Side-chain edits in a minibinder against an archaeal GIY-YIG domain-containing protein

The site on this GIY-YIG domain-containing protein from Candidatus Woesearchaeota poses a problem of mixed chemistry. It spans helices, strands and loops, and its nonpolar side chains lie among lysines and arginines, so a partner must cover greasy surface without stranding charged groups away from water. Nothing here is measured: every structure and outcome is computed.

Target sequence: MSDSSEPSTTARGNASTSAAAGRRAYVLVSYSLSGLPNLTKIQVSRRVNGYRSKKYVKGLVGGVREYTYPGLKDEPDVIHVAESALLLPKNDLATGFMEFLRRKLVTYTSREVWLQ

Starting binder, a 94-residue minibinder: NLEELLTKEGILELMLKLFKFKESHMDKLEKAQGDPEKLEELVKDAKEDFSDKKSFLEEILELIKKTKPVFLDKDDEDDLKFIYDDFEDFEKQN

In silico complex, binder last:
Amino acid sequence: MSDSSEPSTTARGNASTSAAAGRRAYVLVSYSLSGLPNLTKIQVSRRVNGYRSKKYVKGLVGGVREYTYPGLKDEPDVIHVAESALLLPKNDLATGFMEFLRRKLVTYTSREVWLQ
Amino acid sequence: NLEELLTKEGILELMLKLFKFKESHMDKLEKAQGDPEKLEELVKDAKEDFSDKKSFLEEILELIKKTKPVFLDKDDEDDLKFIYDDFEDFEKQN
């Protein structure tokens, strides 16, 4: 028995034999910040790229420390394909990002894309 | 006048000014690392200024809660609360 090297099941062709079954759906979202207020541009940039924030921490190792807050581009299944374009898995990440863009009145387009 | 600030443009401008205000204080504190006497002075100055800005933000946040202006979305309100919490944390720590 081997083991587990082949999960039977396995390496079972079901999952590996169908191009449609082997492909995952993504959403390519492209947007434009032209004409929007500066704070809106900052909010979108923070959501996509993350940001750094300095905070004073009193104590034995006190001082100013810089904290990094990751953005959507840092999610494992997200690809930052251009400055204003993301390829997001077709799940809550894509839905949430498009809802965010709509709330901010950001002009965007979306297209479903299938990748292996 | 608080009501004059309660516009999309006014709130956005306020948030930008508060961000720059915080950055200025953090930069001063960062540069004073290694000088305990100067650091203590700068922390006292920052605490006083942050307390003033926190009190002002309390009034703005209360007015937003009461009037629920349609031009502010949840992300804008969350950003204001984040700034308020940031000032409060500094005040409590020092």

In the starting model, the binder's first helix reaches target Pro37 and Leu39 and the strand around Lys54 and Tyr56. The acidic start of its third helix faces target Gln43, Arg103 and Lys104, and its C-terminus returns to Tyr56. All edits are to the binder, and each variant is compared with the incumbent, the best design so far.

1. For Asp27Ser + Glu30Pro, predicted affinity falls steeply, and no reliable binding pose emerges. Both original carboxylates, in the first helix, form salt bridges with target Lys54, and Glu30 also touches target Val64. The edits remove that charge pairing, and proline, which lacks a backbone NH, may also distort the helix. These effects cannot be separated.

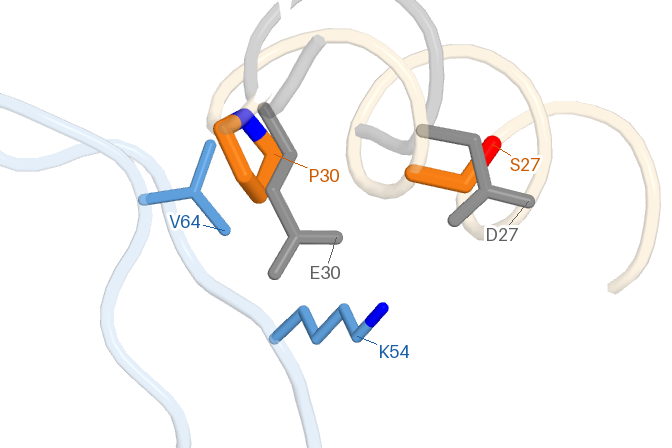
Asp27Ser + Glu30Pro laid onto the earlier pose near target Lys54 and Val64, with old side chains gray, new ones orange and target residues blue. Throughout, dashed lines are the polar contacts of just the one model drawn; a bond that most other predictions lack is treated as absent in the text.

2. The Lys22Tyr + Asp76Glu + Asp79His change sharply decreases predicted affinity and leaves the pose undefined. In the incumbent, Lys22 of the first helix hydrogen-bonds to target Ser53 and the Lys54 backbone. In the third helix, both aspartates hydrogen-bond to target Gln43, and Asp76 pairs with target Lys104. Such bonds depend on reach and direction, which each edit alters.

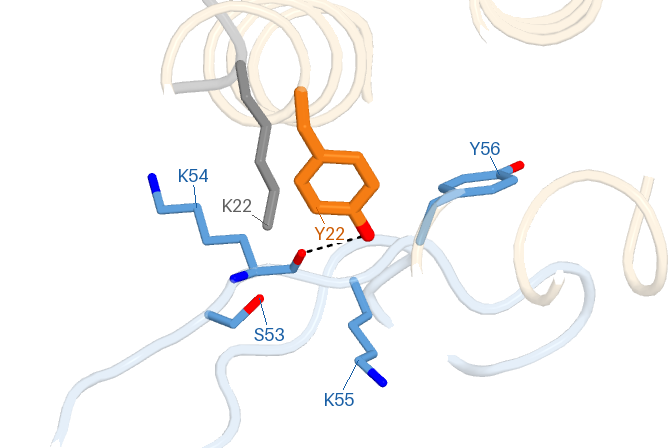
Lys22Tyr beside target Ser53, Lys54, Lys55 and Tyr56.

3. With Lys22Arg + Lys74Glu + Asp76Ala, the prediction is a large decline, without a dependable pose. Lys74Glu removes a positive charge near target Arg103, which should be favorable in principle. However, alanine cannot supply Asp76's bonds to target Gln43 and Lys104, and arginine may fit the strand edge differently from lysine. The cause remains unresolved.

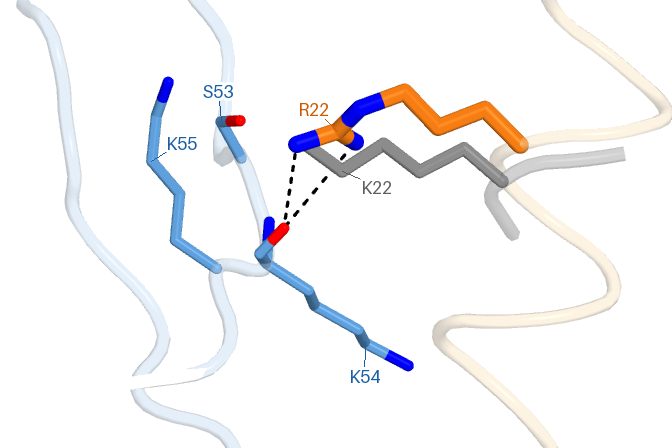
Lys22Arg beside target Ser53, Lys54 and Lys55.

4. The affinity of Gln33Glu + Ser55Asn is estimated to be close to the incumbent's. Loop residue Gln33 rests against target Gly63, whereas glutamate finds no lasting contact; binder position 55, in the second helix, makes none before or after. Binder Asp75 also loses its salt bridge to target Lys104. The lost contacts appear dispensable, and the starting design is retained.

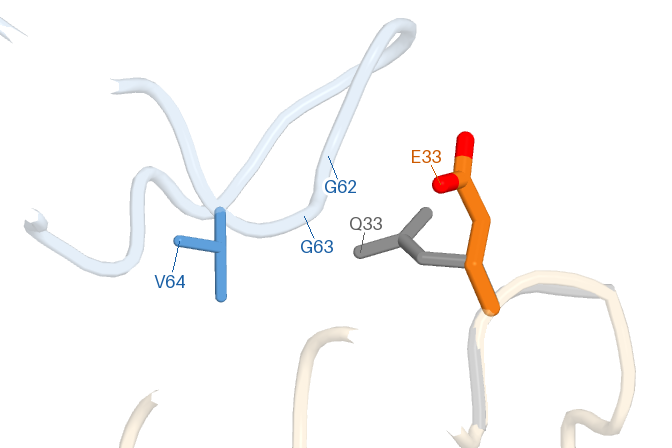
Gln33Glu near target Gly62, Gly63 and Val64.

5. If Asp75Tyr + Phe82Tyr is introduced, the target is expected to find the binder a much looser partner, with no settled pose. Asp75, early in the third helix, lies against target Phe100 and pairs with Arg103 and Lys104, while binder Phe82 only grazes target Tyr51 and Lys55. Putting a bulky neutral ring in place of that carboxylate is the likelier cause, though it is not tested alone.

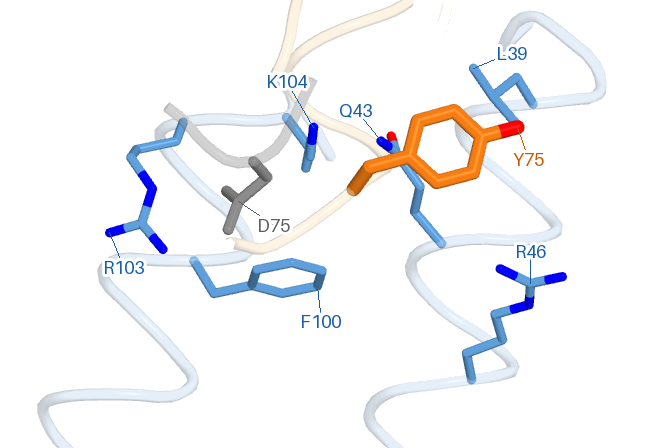
Asp75Tyr laid onto the earlier pose among target Gln43, Phe100, Arg103 and Lys104.

6. For Asp73Gln + Gln93Glu + Asn94Asp, the computed consequence is a large loss, and the binder cannot be placed reliably. Loop residue Asp73 gives up the charge that pairs with target Lys104. At the C-terminus, Gln93 hydrogen-bonds to the backbone of target Tyr56 and Lys58, and Asn94 touches Tyr56. Carboxylates cannot donate hydrogen bonds as amides do, so either region could be responsible.

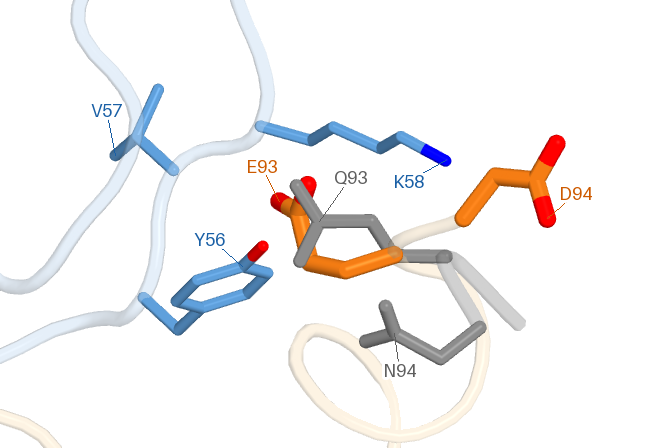
Gln93Glu + Asn94Asp beside target Tyr56, Val57 and Lys58.

7. For Asp75Glu + Phe82Leu, predicted affinity stays about level. Glutamate preserves contact with target Phe100 and Lys104 and the salt bridge to Arg103, though not the one to Lys104. Leucine drops Phe82's marginal contacts, and binder Asp79 gains a salt bridge to target Arg46. Position 75 seems to tolerate a longer acid here, but the incumbent stands.

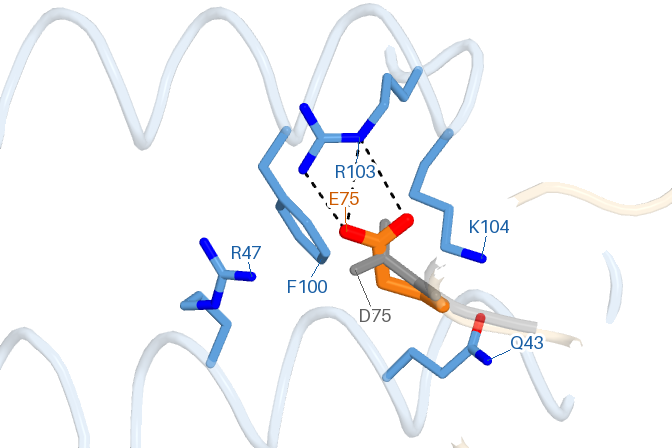
Asp75Glu among target Gln43, Phe100, Arg103 and Lys104.

8. The Asp75Gly + Asp86Trp + Phe90His change greatly decreases predicted affinity and yields no convincing pose. Glycine removes the acid facing target Arg103 and may loosen the third helix. Further along, tryptophan adds bulk where Asp86 just brushes target Lys55, and histidine puts a more polar ring where Phe90 meets target Tyr56. Any of these could contribute.

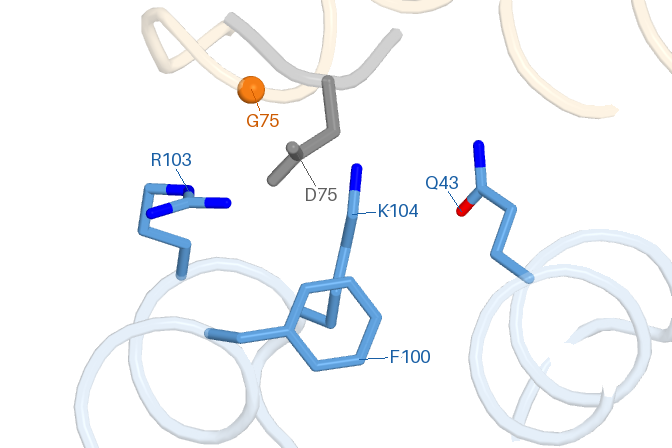
Asp75Gly near target Gln43, Phe100, Arg103 and Lys104.

9. With Asp27Asn + Leu29Phe + Pro69Ala, the prediction is a large improvement. Leu29, in the first helix, touches target Tyr56, while phenylalanine extends to Val64 as well. Asn27 exchanges the salt bridge to target Lys54 for a hydrogen bond, and loop position 69 stays out of contact. Elsewhere, binder Asp79 pairs with target Arg46, while Asp75 loses its bridge to target Lys104. Wider nonpolar coverage is a plausible explanation, although no edit is isolated. All three carry forward in the new incumbent.

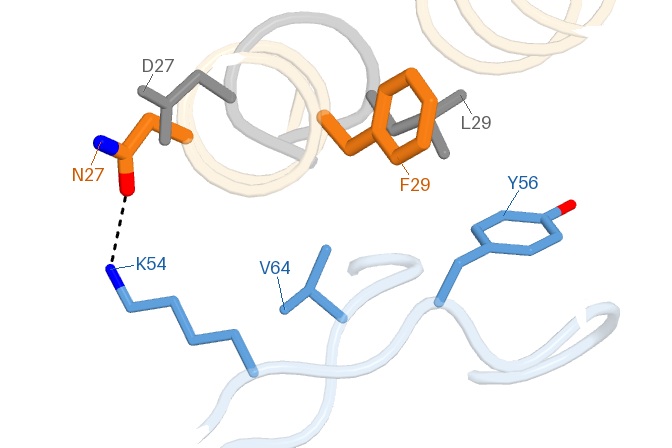
Leu29Phe + Asp27Asn beside target Lys54, Tyr56 and Val64.

10. The affinity of Phe19Tyr + Glu30Val + Lys74Met is estimated to be far lower than the incumbent's, and the pose becomes uncertain. Tyrosine adds a hydroxyl where Phe19, in the first helix, meets target Leu39. Valine removes the remaining acid paired with target Lys54, echoing the first variant. Methionine should ease repulsion from target Arg103, but any benefit is hidden.

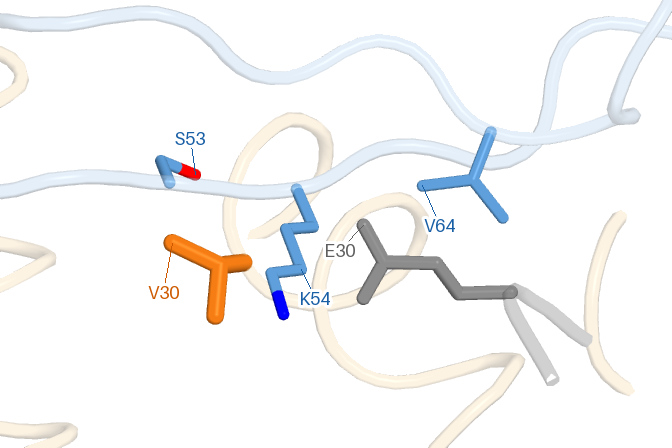
Glu30Val laid onto the earlier pose near target Ser53, Lys54 and Val64.

11. If Met15Ile + Phe29His is introduced, the target is expected to find the binder a tighter partner. Isoleucine maintains the first helix's contact with target Leu39. Histidine still covers target Tyr56 and Val64 and adds a hydrogen bond to the Gly62 backbone, which phenylalanine's ring cannot make. Binder His25 now touches and hydrogen-bonds to Tyr56, and Met26 reaches Val64, while Asn27 releases target Lys54. A polar ring may suit this boundary between nonpolar side chains and exposed backbone, though Ile15 could share the credit. This variant becomes the incumbent.

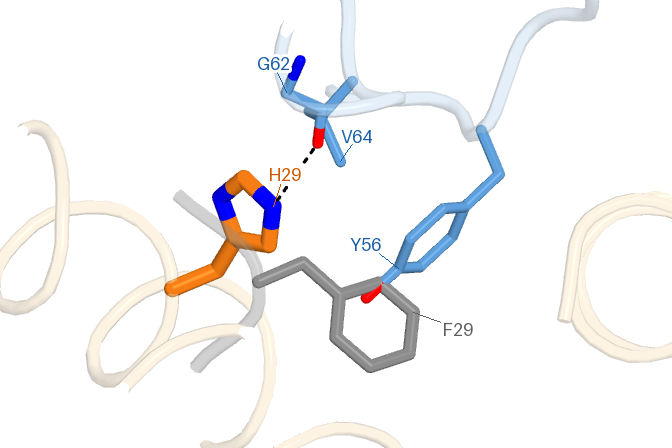
Phe29His beside target Tyr56, Gly62 and Val64.

12. For Ile15Ala + Phe19Met + Met26Ile, the computed consequence is a large loss. Alanine scarcely reaches target Leu39, though Met19 still touches it. Ile26 keeps methionine's partners, target Lys54, Tyr56 and Val64, but nearby His29 loses both Val64 and its bond to Gly62. Thinner coverage of Leu39 and a disturbed fit around His29 may both contribute.

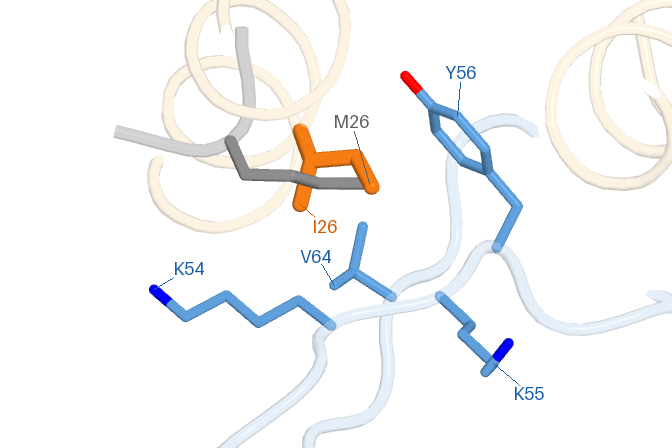
Met26Ile against target Lys54, Tyr56 and Val64.

13. For Phe19Gly + Met26Glu + Asp75Leu, predicted affinity falls steeply, with no trustworthy pose. Glycine strips away a ring covering target Leu39, glutamate puts charge against target Tyr56 and Val64, and leucine cannot pair with target Arg103. Separate parts of the interface change together, so their shares are unknown.

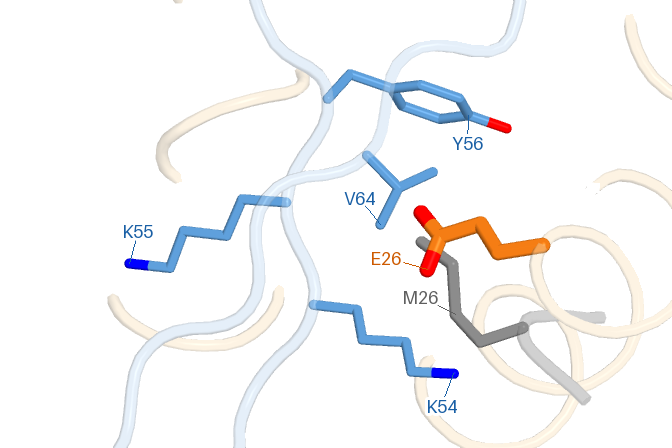
Met26Glu near target Lys54, Tyr56 and Val64.

14. The Leu12Thr + Asp75Glu change decreases predicted affinity. Leu12, in the first helix, spans target Pro37 and Leu39; the smaller threonine reaches only Leu39, with which binder Phe19 loses contact. Glu75 keeps target Phe100 and Arg103 but trades Lys104 for Gln43. Since Asp75Glu is tolerated in variant 7, threonine is the stronger suspect, although the background differs.

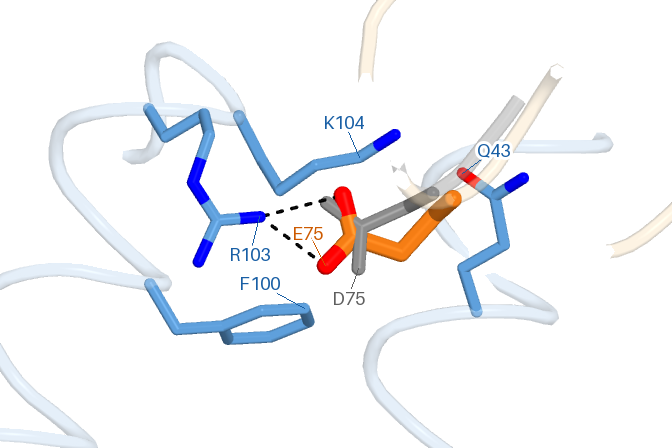
Asp75Glu among target Gln43, Phe100, Arg103 and Lys104.

15. With Leu12Tyr + Met26Asp, the prediction is a decline. Tyrosine retains target Pro37 and Leu39 and adds a hydrogen bond to Lys104. Aspartate still touches target Lys54, but replaces methionine's nonpolar contact with Tyr56 and Val64 by a hydrogen bond to Tyr56, while binder His25 loses its own bond to that residue. The new polar contacts, including a salt bridge from binder Asp89 to target Lys55, apparently do not repay the lost packing.

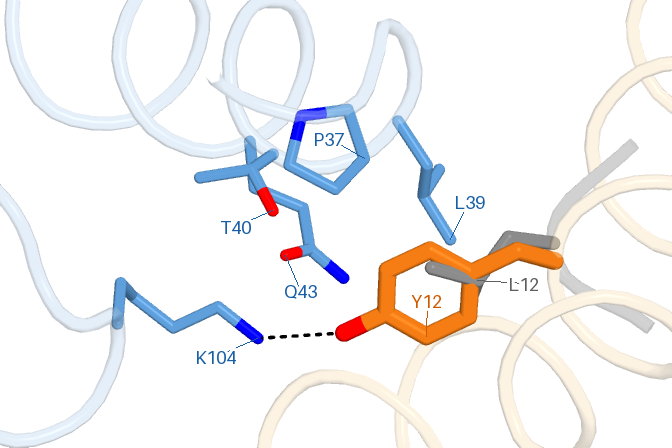
Leu12Tyr near target Pro37, Leu39 and Lys104.

16. The affinity of Asp79Leu + Phe82Asn + Phe90Glu is estimated to be far lower than the incumbent's, and the pose shifts. Leu79 touches target Leu39 but forfeits aspartate's bonds to Gln43 and Arg46. Asn82 leaves target Lys55 and only skims Tyr51, and Glu90 abandons target Tyr56. Binder Phe19, Lys22 and His25 also lose contacts, suggesting that the third helix helps position the first.

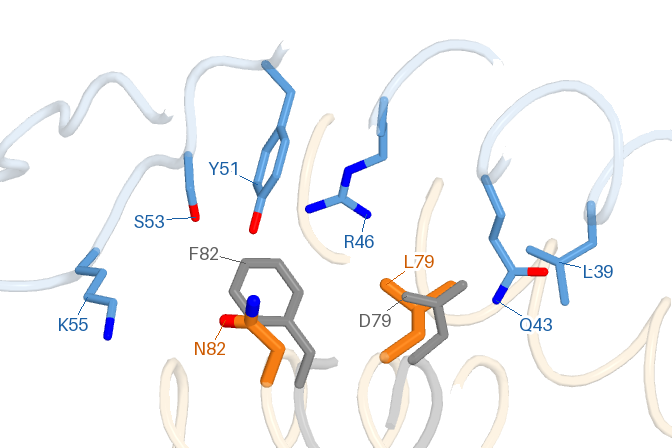
Asp79Leu + Phe82Asn near target Leu39, Gln43, Arg46, Tyr51 and Lys55.

The best design is variant 11, which differs from the start by Met15Ile + Asp27Asn + Leu29His + Pro69Ala. It has a confidently modeled interface and is predicted to bind far better than the starting design.

Final binder: NLEELLTKEGILELILKLFKFKESHMNKHEKAQGDPEKLEELVKDAKEDFSDKKSFLEEILELIKKTKAVFLDKDDEDDLKFIYDDFEDFEKQN

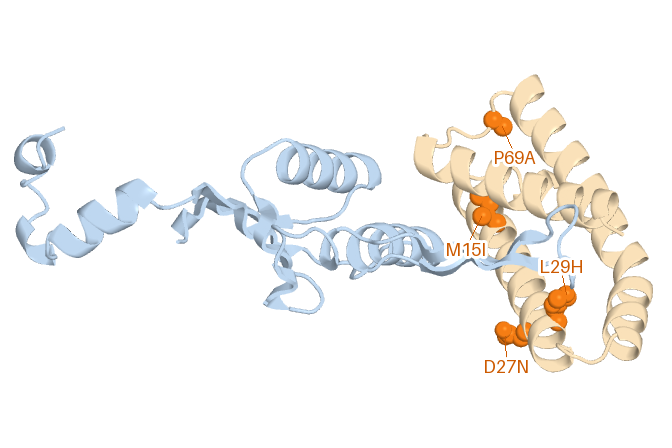
The final complex, with the target pale blue, the binder pale orange and side chains that differ from the start as orange spheres.

The predictions favor a binder that covers the target's nonpolar patches and sets acids against its basic residues, with the caveat that every variant combines edits. Target Pro37 and Leu39 suit substantial hydrophobic side chains, supplied by binder Leu12, Ile15 and Phe19. Target Tyr56 and Val64 suit methionine at binder position 26 and a ring at 29, preferably histidine, which also bonds to the target Gly62 backbone. Binder His25, Phe90 and Gln93 further surround Tyr56.

On the polar side, the models favor binder Lys22 and Glu30 facing target Lys54, and carboxylates at binder positions 73, 75, 76 and 79 facing target Gln43, Arg46, Arg103 and Lys104. Binder position 27 needs no charge, and positions 33 and 55 appear permissive. The changes to avoid, on these predictions, are neutralizing the acidic cluster or Glu30, shrinking the side chains over target Leu39, and placing acids where binder Met26 and Phe90 meet target Tyr56.